Scientist: How does a small helical binder grip a site where exposed hydrophobic side chains lie among charges of both signs and polar backbone groups? The target is a bacterial GFA family protein.

Target sequence: MILGSCLCGLVKYQSDMLVGPIIFCHCSFCRKSSSSSFSSNSIVDKDTFKVVEGEEYIQTYESSPGKVRHFCSNCHTQLFHSKEGVDKITLKLGTVDTITQDISGLEKFHINCESDRVLTQYENLPKYELGKK

Starting minibinder: GEVEEKLEEIRKRVEKVEKLSGEALKEELEEVAERTSKILQEIYGLLNKDDWEFMKEMDRIVLKKAKENGKEEALYNYWIV

Co-folded model of the target and the binder:
Amino acid sequence: MILGSCLCGLVKYQSDMLVGPIIFCHCSFCRKSSSSSFSSNSIVDKDTFKVVEGEEYIQTYESSPGKVRHFCSNCHTQLFHSKEGVDKITLKLGTVDTITQDISGLEKFHINCESDRVLTQYENLPKYELGKK
Amino acid sequence: GEVEEKLEEIRKRVEKVEKLSGEALKEELEEVAERTSKILQEIYGLLNKDDWEFMKEMDRIVLKKAKENGKEEALYNYWIV
């Protein structure tokens, strides 16, 4: 079971499980649409995906031919995108609130790293559970 | 110009995909997805309405070929994500 929402909570979705790898994408479309150094993505079967609250607050942007990104119109969180003819939905994993599936066995990798901009390797950096000490 | 040349490259790669099967098909699907992604990033703001529809037709052909051959995973890295 997967439950997710936008920042303000107006839009909520559910789905069954991730059916593909976890992919970190550094292409310019992903970076700009997520306002991040990369987007964090995986896929669900389209027939298991449902917007359960706030569908009327969803706005869309066709970022490239047939690829439609779905945002909350109030807080501008990108929740997912679809591709014309594809029977999968790409979830923006930063919007996931609950996932009960064991995801430790899913393949994980970065793509489009040559499109990375002014980003350094983030591995081997200090990690603080709260603010920097 | 630049747009026409890059769209013609995509057309030729899709034609190659249509002629392949097996492992060669998987490899070419990965290549066309990767190359299409790079081209779209380069010419995003330059596509007119006909170019937009051309790209959708190319996508449909590639997706159909991948589905018919059980090779959709080759497209996850660049086309679907």
């Amino acid at each position: 079971m997967i439950l997710g929402s936008c920042l303000c909570g107006l839009v909520k979705y559910q789905s069954d499980m991730l059916v593909g790898p976890i992919i970190f994408c550094h292409c310019s479309f992903c970076r700009k649409s997520s306002s991040s150094s990369f987007s964090s993505n995986s896929i669900v079967d389209k027939d298991t995906f449902k917007v359960v609250e706030g569908e009327e607050y969803i706005q869309t942007y066709e970022s490239s031919p047939g690829k439609v990104r779905h945002f909350c119109s109030n807080c501008h969180t990108q929740l997912f995108h679809s591709k014309e003819g594809v029977d999968k939905i790409t979830l923006k994993l930063g919007t996931v609130d609950t996932i009960t599936q064991d995801i430790s066995g899913l393949e994980k990798f970065h793509i489009n790293c040559e499109s990375d901009r002014v980003l350094t390797q983030y591995e081997n950096l200090p990690k603080y559970e709260l603010g920097k000490k | 110009g630049e747009v026409e040349e890059k769209l013609e490259e995509i057309r030729k790669r899709v034609e190659k995909v249509e002629k392949l099967s097996g492992e060669a098909l998987k490899e070419e699907l990965e290549e066309v997805a990767e190359r299409t992604s790079k081209i779209l990033q380069e010419i995003y703001g330059l596509l007119n309405k006909d170019d937009w529809e051309f790209m959708k037709e190319m996508d449909r052909i590639v997706l159909k070929k991948a589905k018919e051959n059980g090779k959709e995973e080759a497209l996850y890295n660049y086309w679907i994500v």

Colleague: It has to cover the greasy surfaces while finding partners for any polar groups it buries. All the structures and binding effects we discuss are computed predictions, and none is a laboratory measurement. Each trial is compared with the working design, the best binder up to that point.

Scientist: What does K56Y do, in the binder's third helix?

Colleague: It is predicted to be strongly deleterious. The lysine forms a salt bridge with target E62 and rests on P65. Tyrosine hydrogen-bonds to E62 and covers P65 and G66, but binder L63 loses target V86. The bulky ring may shift how the helix sits.

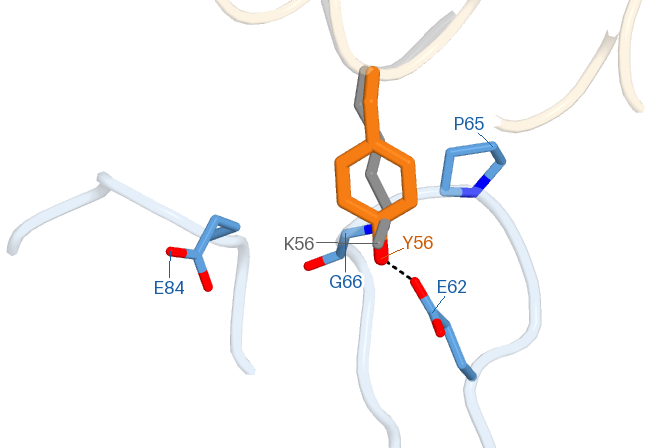
K56Y near target E62, P65, G66 and E84, with the old side chain gray, the new one orange and target residues blue. Here and below, any dashes link polar atoms that lie close in one sampled model; the discussion ignores those that don't recur across predictions.

Scientist: And L47G, in a loop, with L63R in the third helix?

Colleague: That pair is also predicted to be strongly deleterious. Binder L47 only grazes target P65, and glycine makes no lasting contact. Arginine trades L63's packing on target G85 and V86 for a hydrogen bond to the E84 backbone, while binder K67 loses its bond to G85. Lost hydrophobic cover is a plausible cause, though glycine could also loosen the loop.

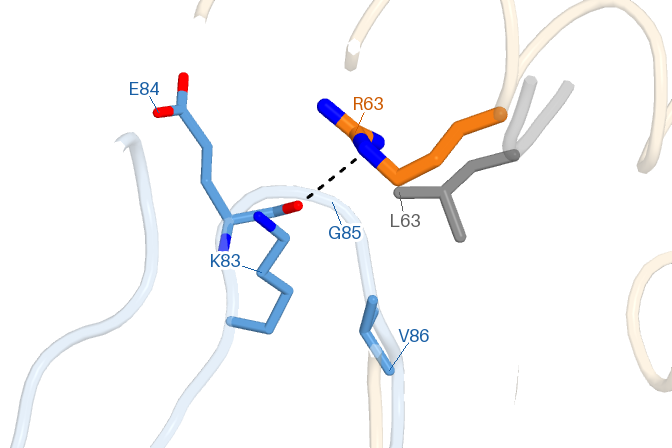
L63R beside target K83, E84, G85 and V86.

Scientist: What about L63M with Y78R, in the fourth helix?

Colleague: Together they are predicted to be deleterious. Methionine keeps target V86 but gives up G85. Binder Y78 lies against target N112, whereas arginine finds no steady partner. Either edit could be responsible.

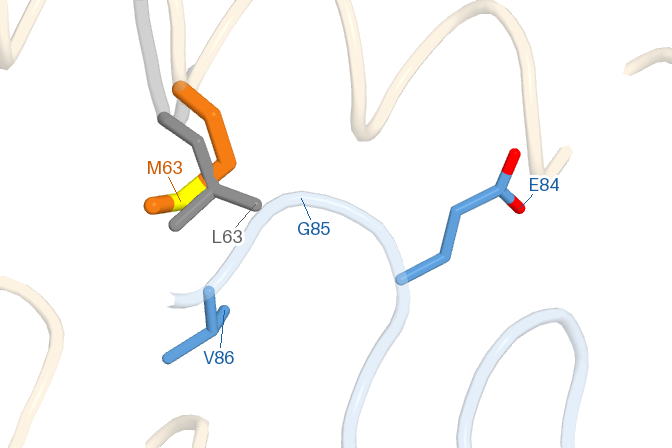
L63M beside target E84, G85 and V86.

Scientist: How does V62A fare, in the third helix?

Colleague: It is predicted to be neutral, so the starting sequence remains the working design. Neither valine nor alanine holds a contact with the target, which probably explains the tolerance, although binder L47 settles onto target P65.

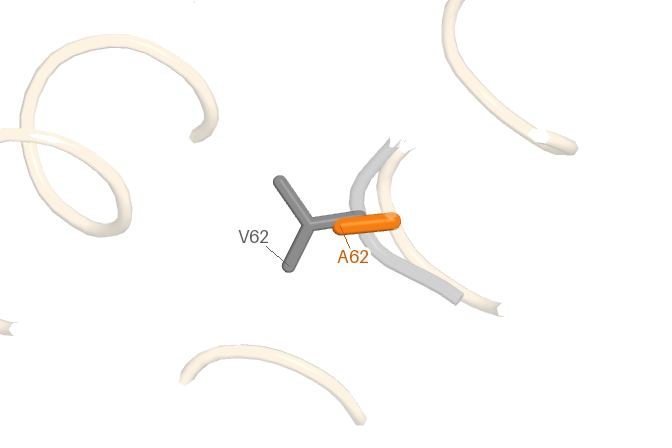
V62A, with no target residue near enough to draw.

Scientist: Take Q41E in the second helix, with V81Q at the binder's C-terminus.

Colleague: These are predicted to be beneficial, and both enter the working design. Glutamate keeps the glutamine's packing on target C27 and F29 and its hydrogen bonds to S28, then adds a bond to S115. A carboxylate is a good acceptor for serine hydroxyls. Binder residue 81 moves from target I23 and N41 to C27 and F29, keeping its backbone bond to target K67 and adding one to R69. The trial cannot divide the credit.

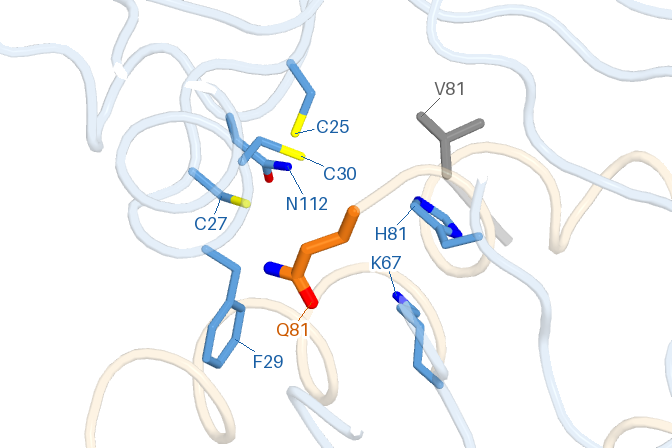
V81Q among target C25, C27, F29, C30, K67, H81 and N112.

Scientist: What happens with M55Y/L63H, both in the third helix?

Colleague: The combination is predicted to be deleterious. Tyrosine sits on target P65 as methionine does. Histidine touches target K83 and V86 but leaves G85, and binder K67 swaps its bond to the G85 backbone for a salt bridge with D87. Leucine may fit this loop better, but it is never replaced alone.

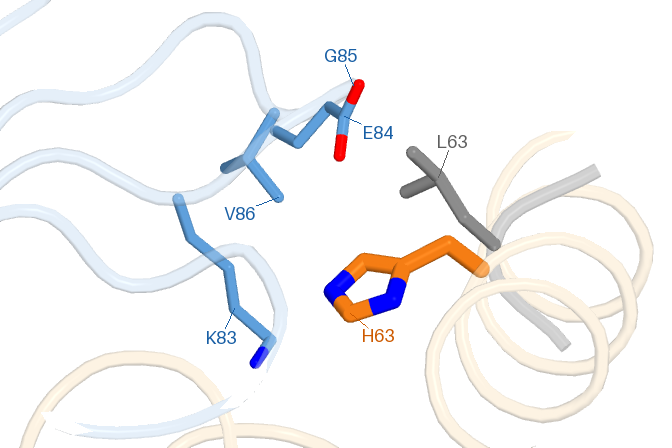
L63H beside target K83, E84, G85 and V86.

Scientist: And Y76K/W79F, in the fourth helix?

Colleague: This pair is predicted to be strongly deleterious. Binder Y76 covers target P21 and I43, while lysine merely brushes P21 and E107. Phenylalanine keeps W79's contact with target V86 and makes backbone bonds to H81 and T90, but loses K88. Uncovering the hydrophobic P21 and I43 patch may be costly, though the smaller ring at 79 could contribute.

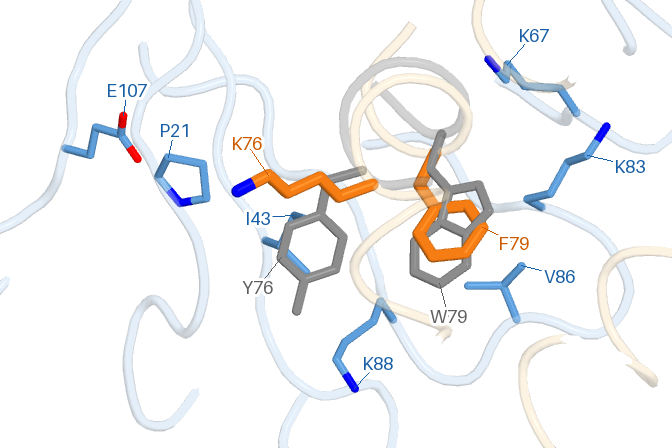
Y76K/W79F with target P21, I43, K67, K83, V86, K88 and E107.

Scientist: How about K56R?

Colleague: The edit is predicted to be deleterious. Arginine retains the salt bridges that lysine now makes with target E62 and E84, along with the packing on P65, so its own contacts don't explain the result. Elsewhere, binder L47 leaves target P65 and binder I80 trades I43 for I111, suggesting a small shift in the fit.

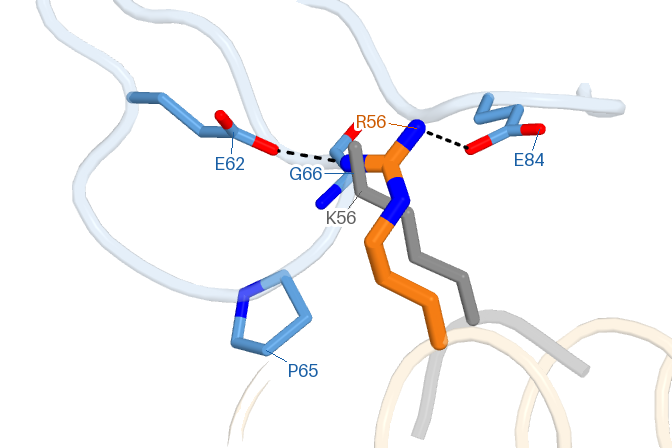
K56R near target E62, P65, G66 and E84.

Scientist: And K56L at the same position?

Colleague: That one is predicted to be neutral, and the working design keeps lysine. Leucine gives up the salt bridges and retains only the packing on target P65. The charge therefore looks dispensable, perhaps because exposed ion pairs gain little over contact with water. Taken with tyrosine and arginine, this suggests that size matters more here.

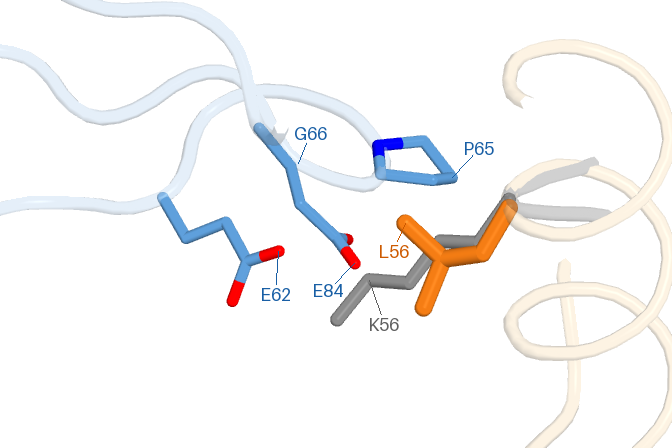
K56L near target E62, P65, G66 and E84.

Scientist: What does Q81R do at the binder's tip?

Colleague: It is predicted to be deleterious. Arginine keeps the backbone bonds to target K67 and R69 and the contact with C27, and gains a hydrogen bond to N112. However, it leaves F29, and binder N77 loses target I111. The new bond may not repay that lost packing.

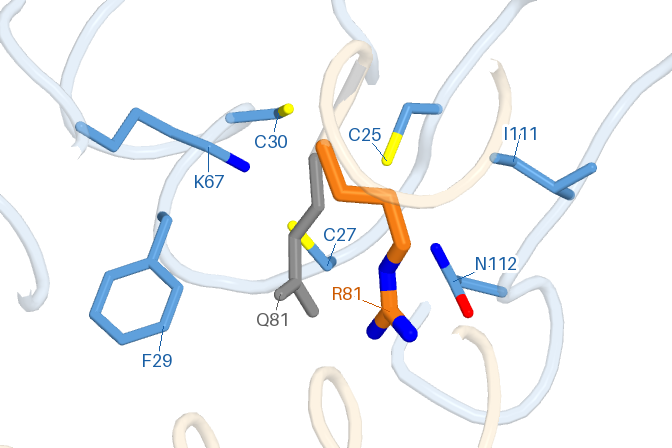
Q81R among target C25, C27, F29, C30, K67, I111 and N112.

Scientist: What about D59F, in the third helix?

Colleague: Phenylalanine there is predicted to be deleterious. Aspartate both touches target K83 and forms a salt bridge with it. The ring packs against K83 and P65 but cannot pair with the charge, and binder Y76 slips off target P21. That lysine seems to want an acidic partner.

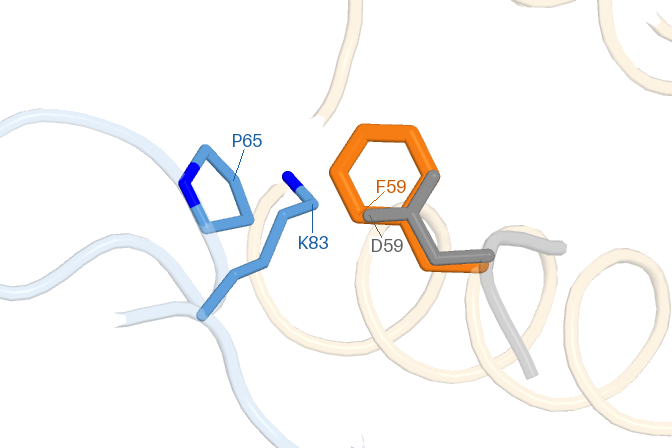
D59F beside target P65 and K83.

Scientist: And K67R in the binder's third helix, combined with Y76D?

Colleague: The two are predicted to be strongly deleterious. Arginine preserves the hydrogen bond to the target's G85 backbone, whereas aspartate abandons target P21 and I43 altogether. Binder Y78 also loses a hydrogen bond to target K83. As with Y76K, losing the ring is the likelier cause, though neither trial isolates it.

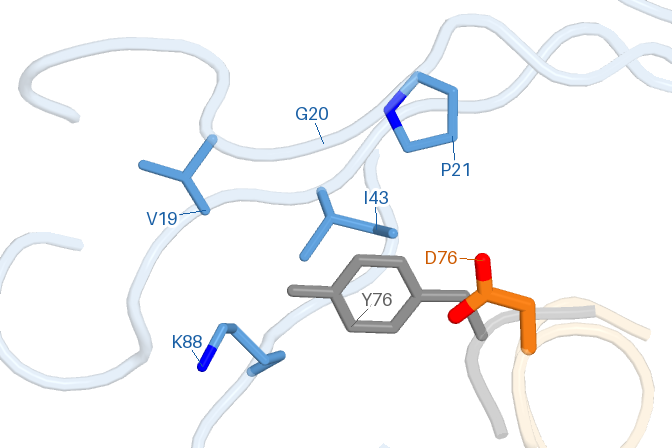
Y76D near target V19, G20, P21, I43 and K88.

Scientist: How does W79Y/Q81V come out?

Colleague: It is predicted to be neutral and isn't carried forward. Tyrosine only skims target K83 and V86, where tryptophan rests on V86 and K88. Valine leaves target C27 and F29 for I23, C25, N41 and I111, with backbone bonds to target K67 and H81. Gains and losses may cancel, or both positions may tolerate these residues.

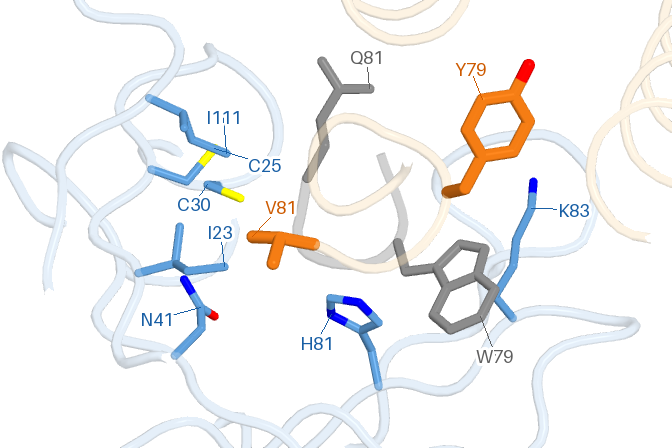
W79Y/Q81V with target I23, C25, C30, N41, H81, K83 and I111.

Scientist: What about Q81E?

Colleague: The prediction is deleterious. The backbone bonds to target K67 and R69 survive, but the side chain moves from C27 and F29 to C25 and I111, and binder N77 again loses I111. Since arginine also fares poorly, this largely nonpolar spot may disfavor a charged side chain of either sign.

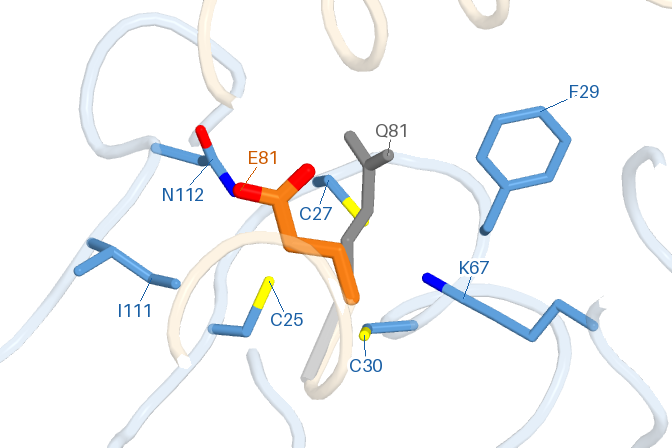
Q81E among target C25, C27, F29, C30, K67, I111 and N112.

Scientist: And N77F/Y78E, neighbors in the fourth helix?

Colleague: Jointly they are predicted to be deleterious. Phenylalanine adds target F109 to the asparagine's contact with I111. Glutamate keeps the backbone bond to target K67 and replaces tyrosine's packing and hydrogen bond at K83 with salt bridges to both lysines. These contacts look favorable and don't account for the outcome.

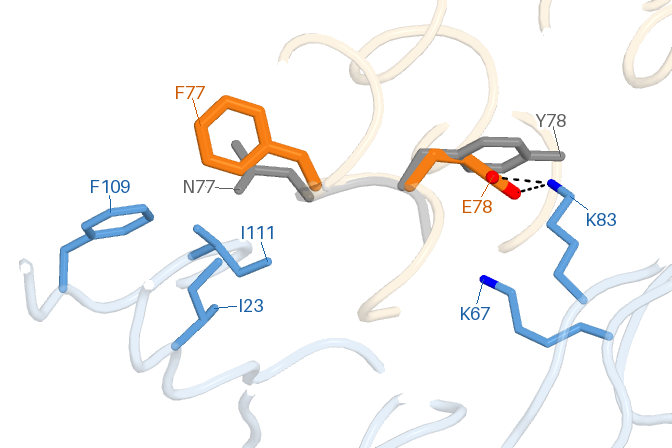
N77F/Y78E with target I23, K67, K83, F109 and I111.

Scientist: What does Y44V do, in the second helix?

Colleague: It is predicted to be beneficial, and it joins the working design. Tyrosine packs against target F29. Valine keeps that contact and adds S64, while binder L40 also comes to rest on F29. The smaller hydrophobic side chain may let the helix seat more snugly.

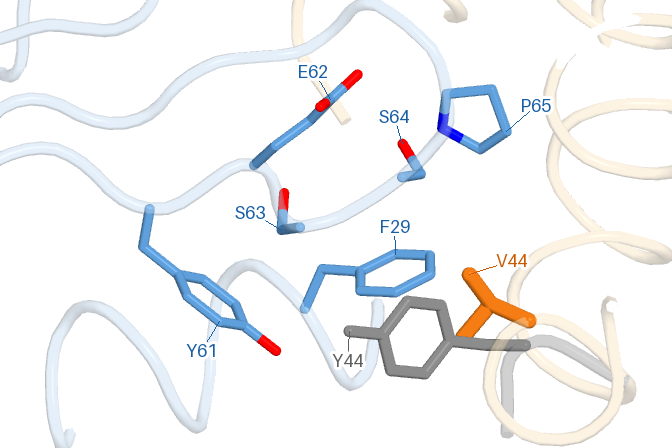
Y44V near target F29, Y61, E62, S63, S64 and P65.

Scientist: How about D59Y?

Colleague: This edit is predicted to be deleterious. Tyrosine still touches target K83, but the salt bridge is gone, as is the one between binder K56 and target E84. With phenylalanine giving the same outcome, the aspartate's charge, its small size or both appear to matter.

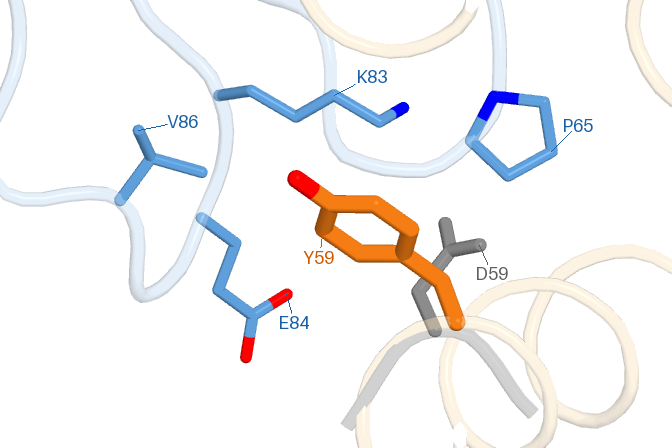
D59Y beside target P65, K83, E84 and V86.

Scientist: And K12E in the first helix, with N77I?

Colleague: They are predicted to be strongly deleterious. Beforehand, binder K12 has no lasting target contact and N77 touches target I111. The variant cannot be placed on the target with confidence, so there are no new contacts to interpret, and neither edit can be singled out.

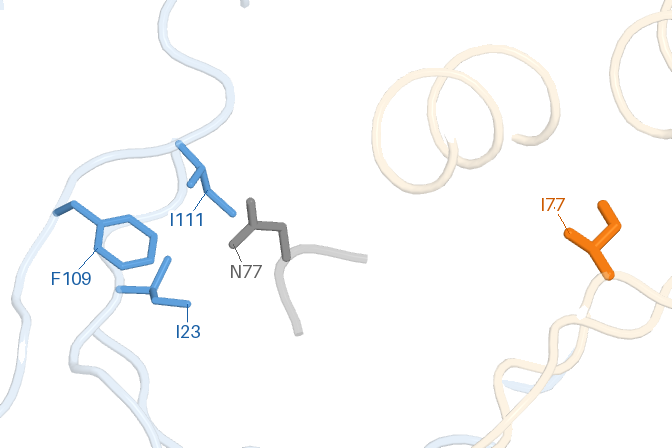
N77I laid onto the earlier design's pose, near target I23, F109 and I111.

Scientist: What happens with Y78G?

Colleague: It is predicted to be neutral, so tyrosine stays. Glycine loses the packing on target K83 but keeps the backbone bond to target K67, and binder W79 adds its own backbone bond to that residue. Position 78 seems to contribute mainly through its main chain.

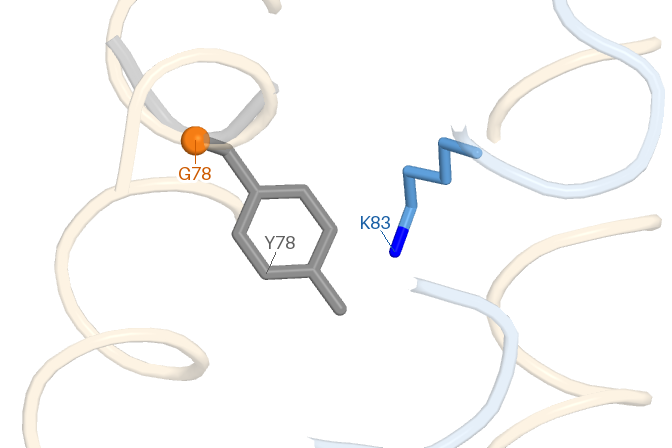
Y78G beside target K83.

Scientist: Which design is best overall?

Colleague: The one carrying Q41E/Y44V/V81Q. It is predicted to be far better than the start, and its interface is modelled with confidence.

Final minibinder: GEVEEKLEEIRKRVEKVEKLSGEALKEELEEVAERTSKILEEIVGLLNKDDWEFMKEMDRIVLKKAKENGKEEALYNYWIQ

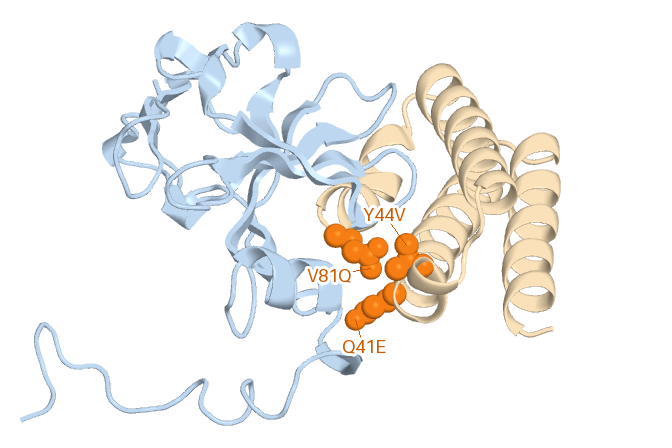
The whole final complex, with the target pale blue, the binder pale orange and side chains that differ from the start as orange spheres.

Scientist: So what does this target want from a binder?

Colleague: Around target S28 and F29, the predictions favor a compact hydrophobic residue at binder position 44, flanked by L40 and by E41 bonding to target S28 and S115. Along the third helix, they favor aspartate at 59 facing target K83 and, less certainly, leucine at 63 over target G85 and V86. Binder W52 and M55 cover target P65, though neither is tested alone, and position 56 accepts lysine or leucine.

At the binder's C-terminal end, they favor keeping Y76 over target P21 and I43, and an uncharged glutamine or perhaps valine at 81. Binder I80, never edited, packs on the target's strands, and the backbones of 78, 80 and 81 supply hydrogen bonds. The side chains at 62 and 78 can be trimmed with little predicted effect.

The predictions argue against tyrosine or arginine at 56, aromatic rings at 59, and charged side chains at 81 and probably 76. They also caution against counting on an added salt bridge or hydrogen bond, especially one that comes at the expense of hydrophobic packing.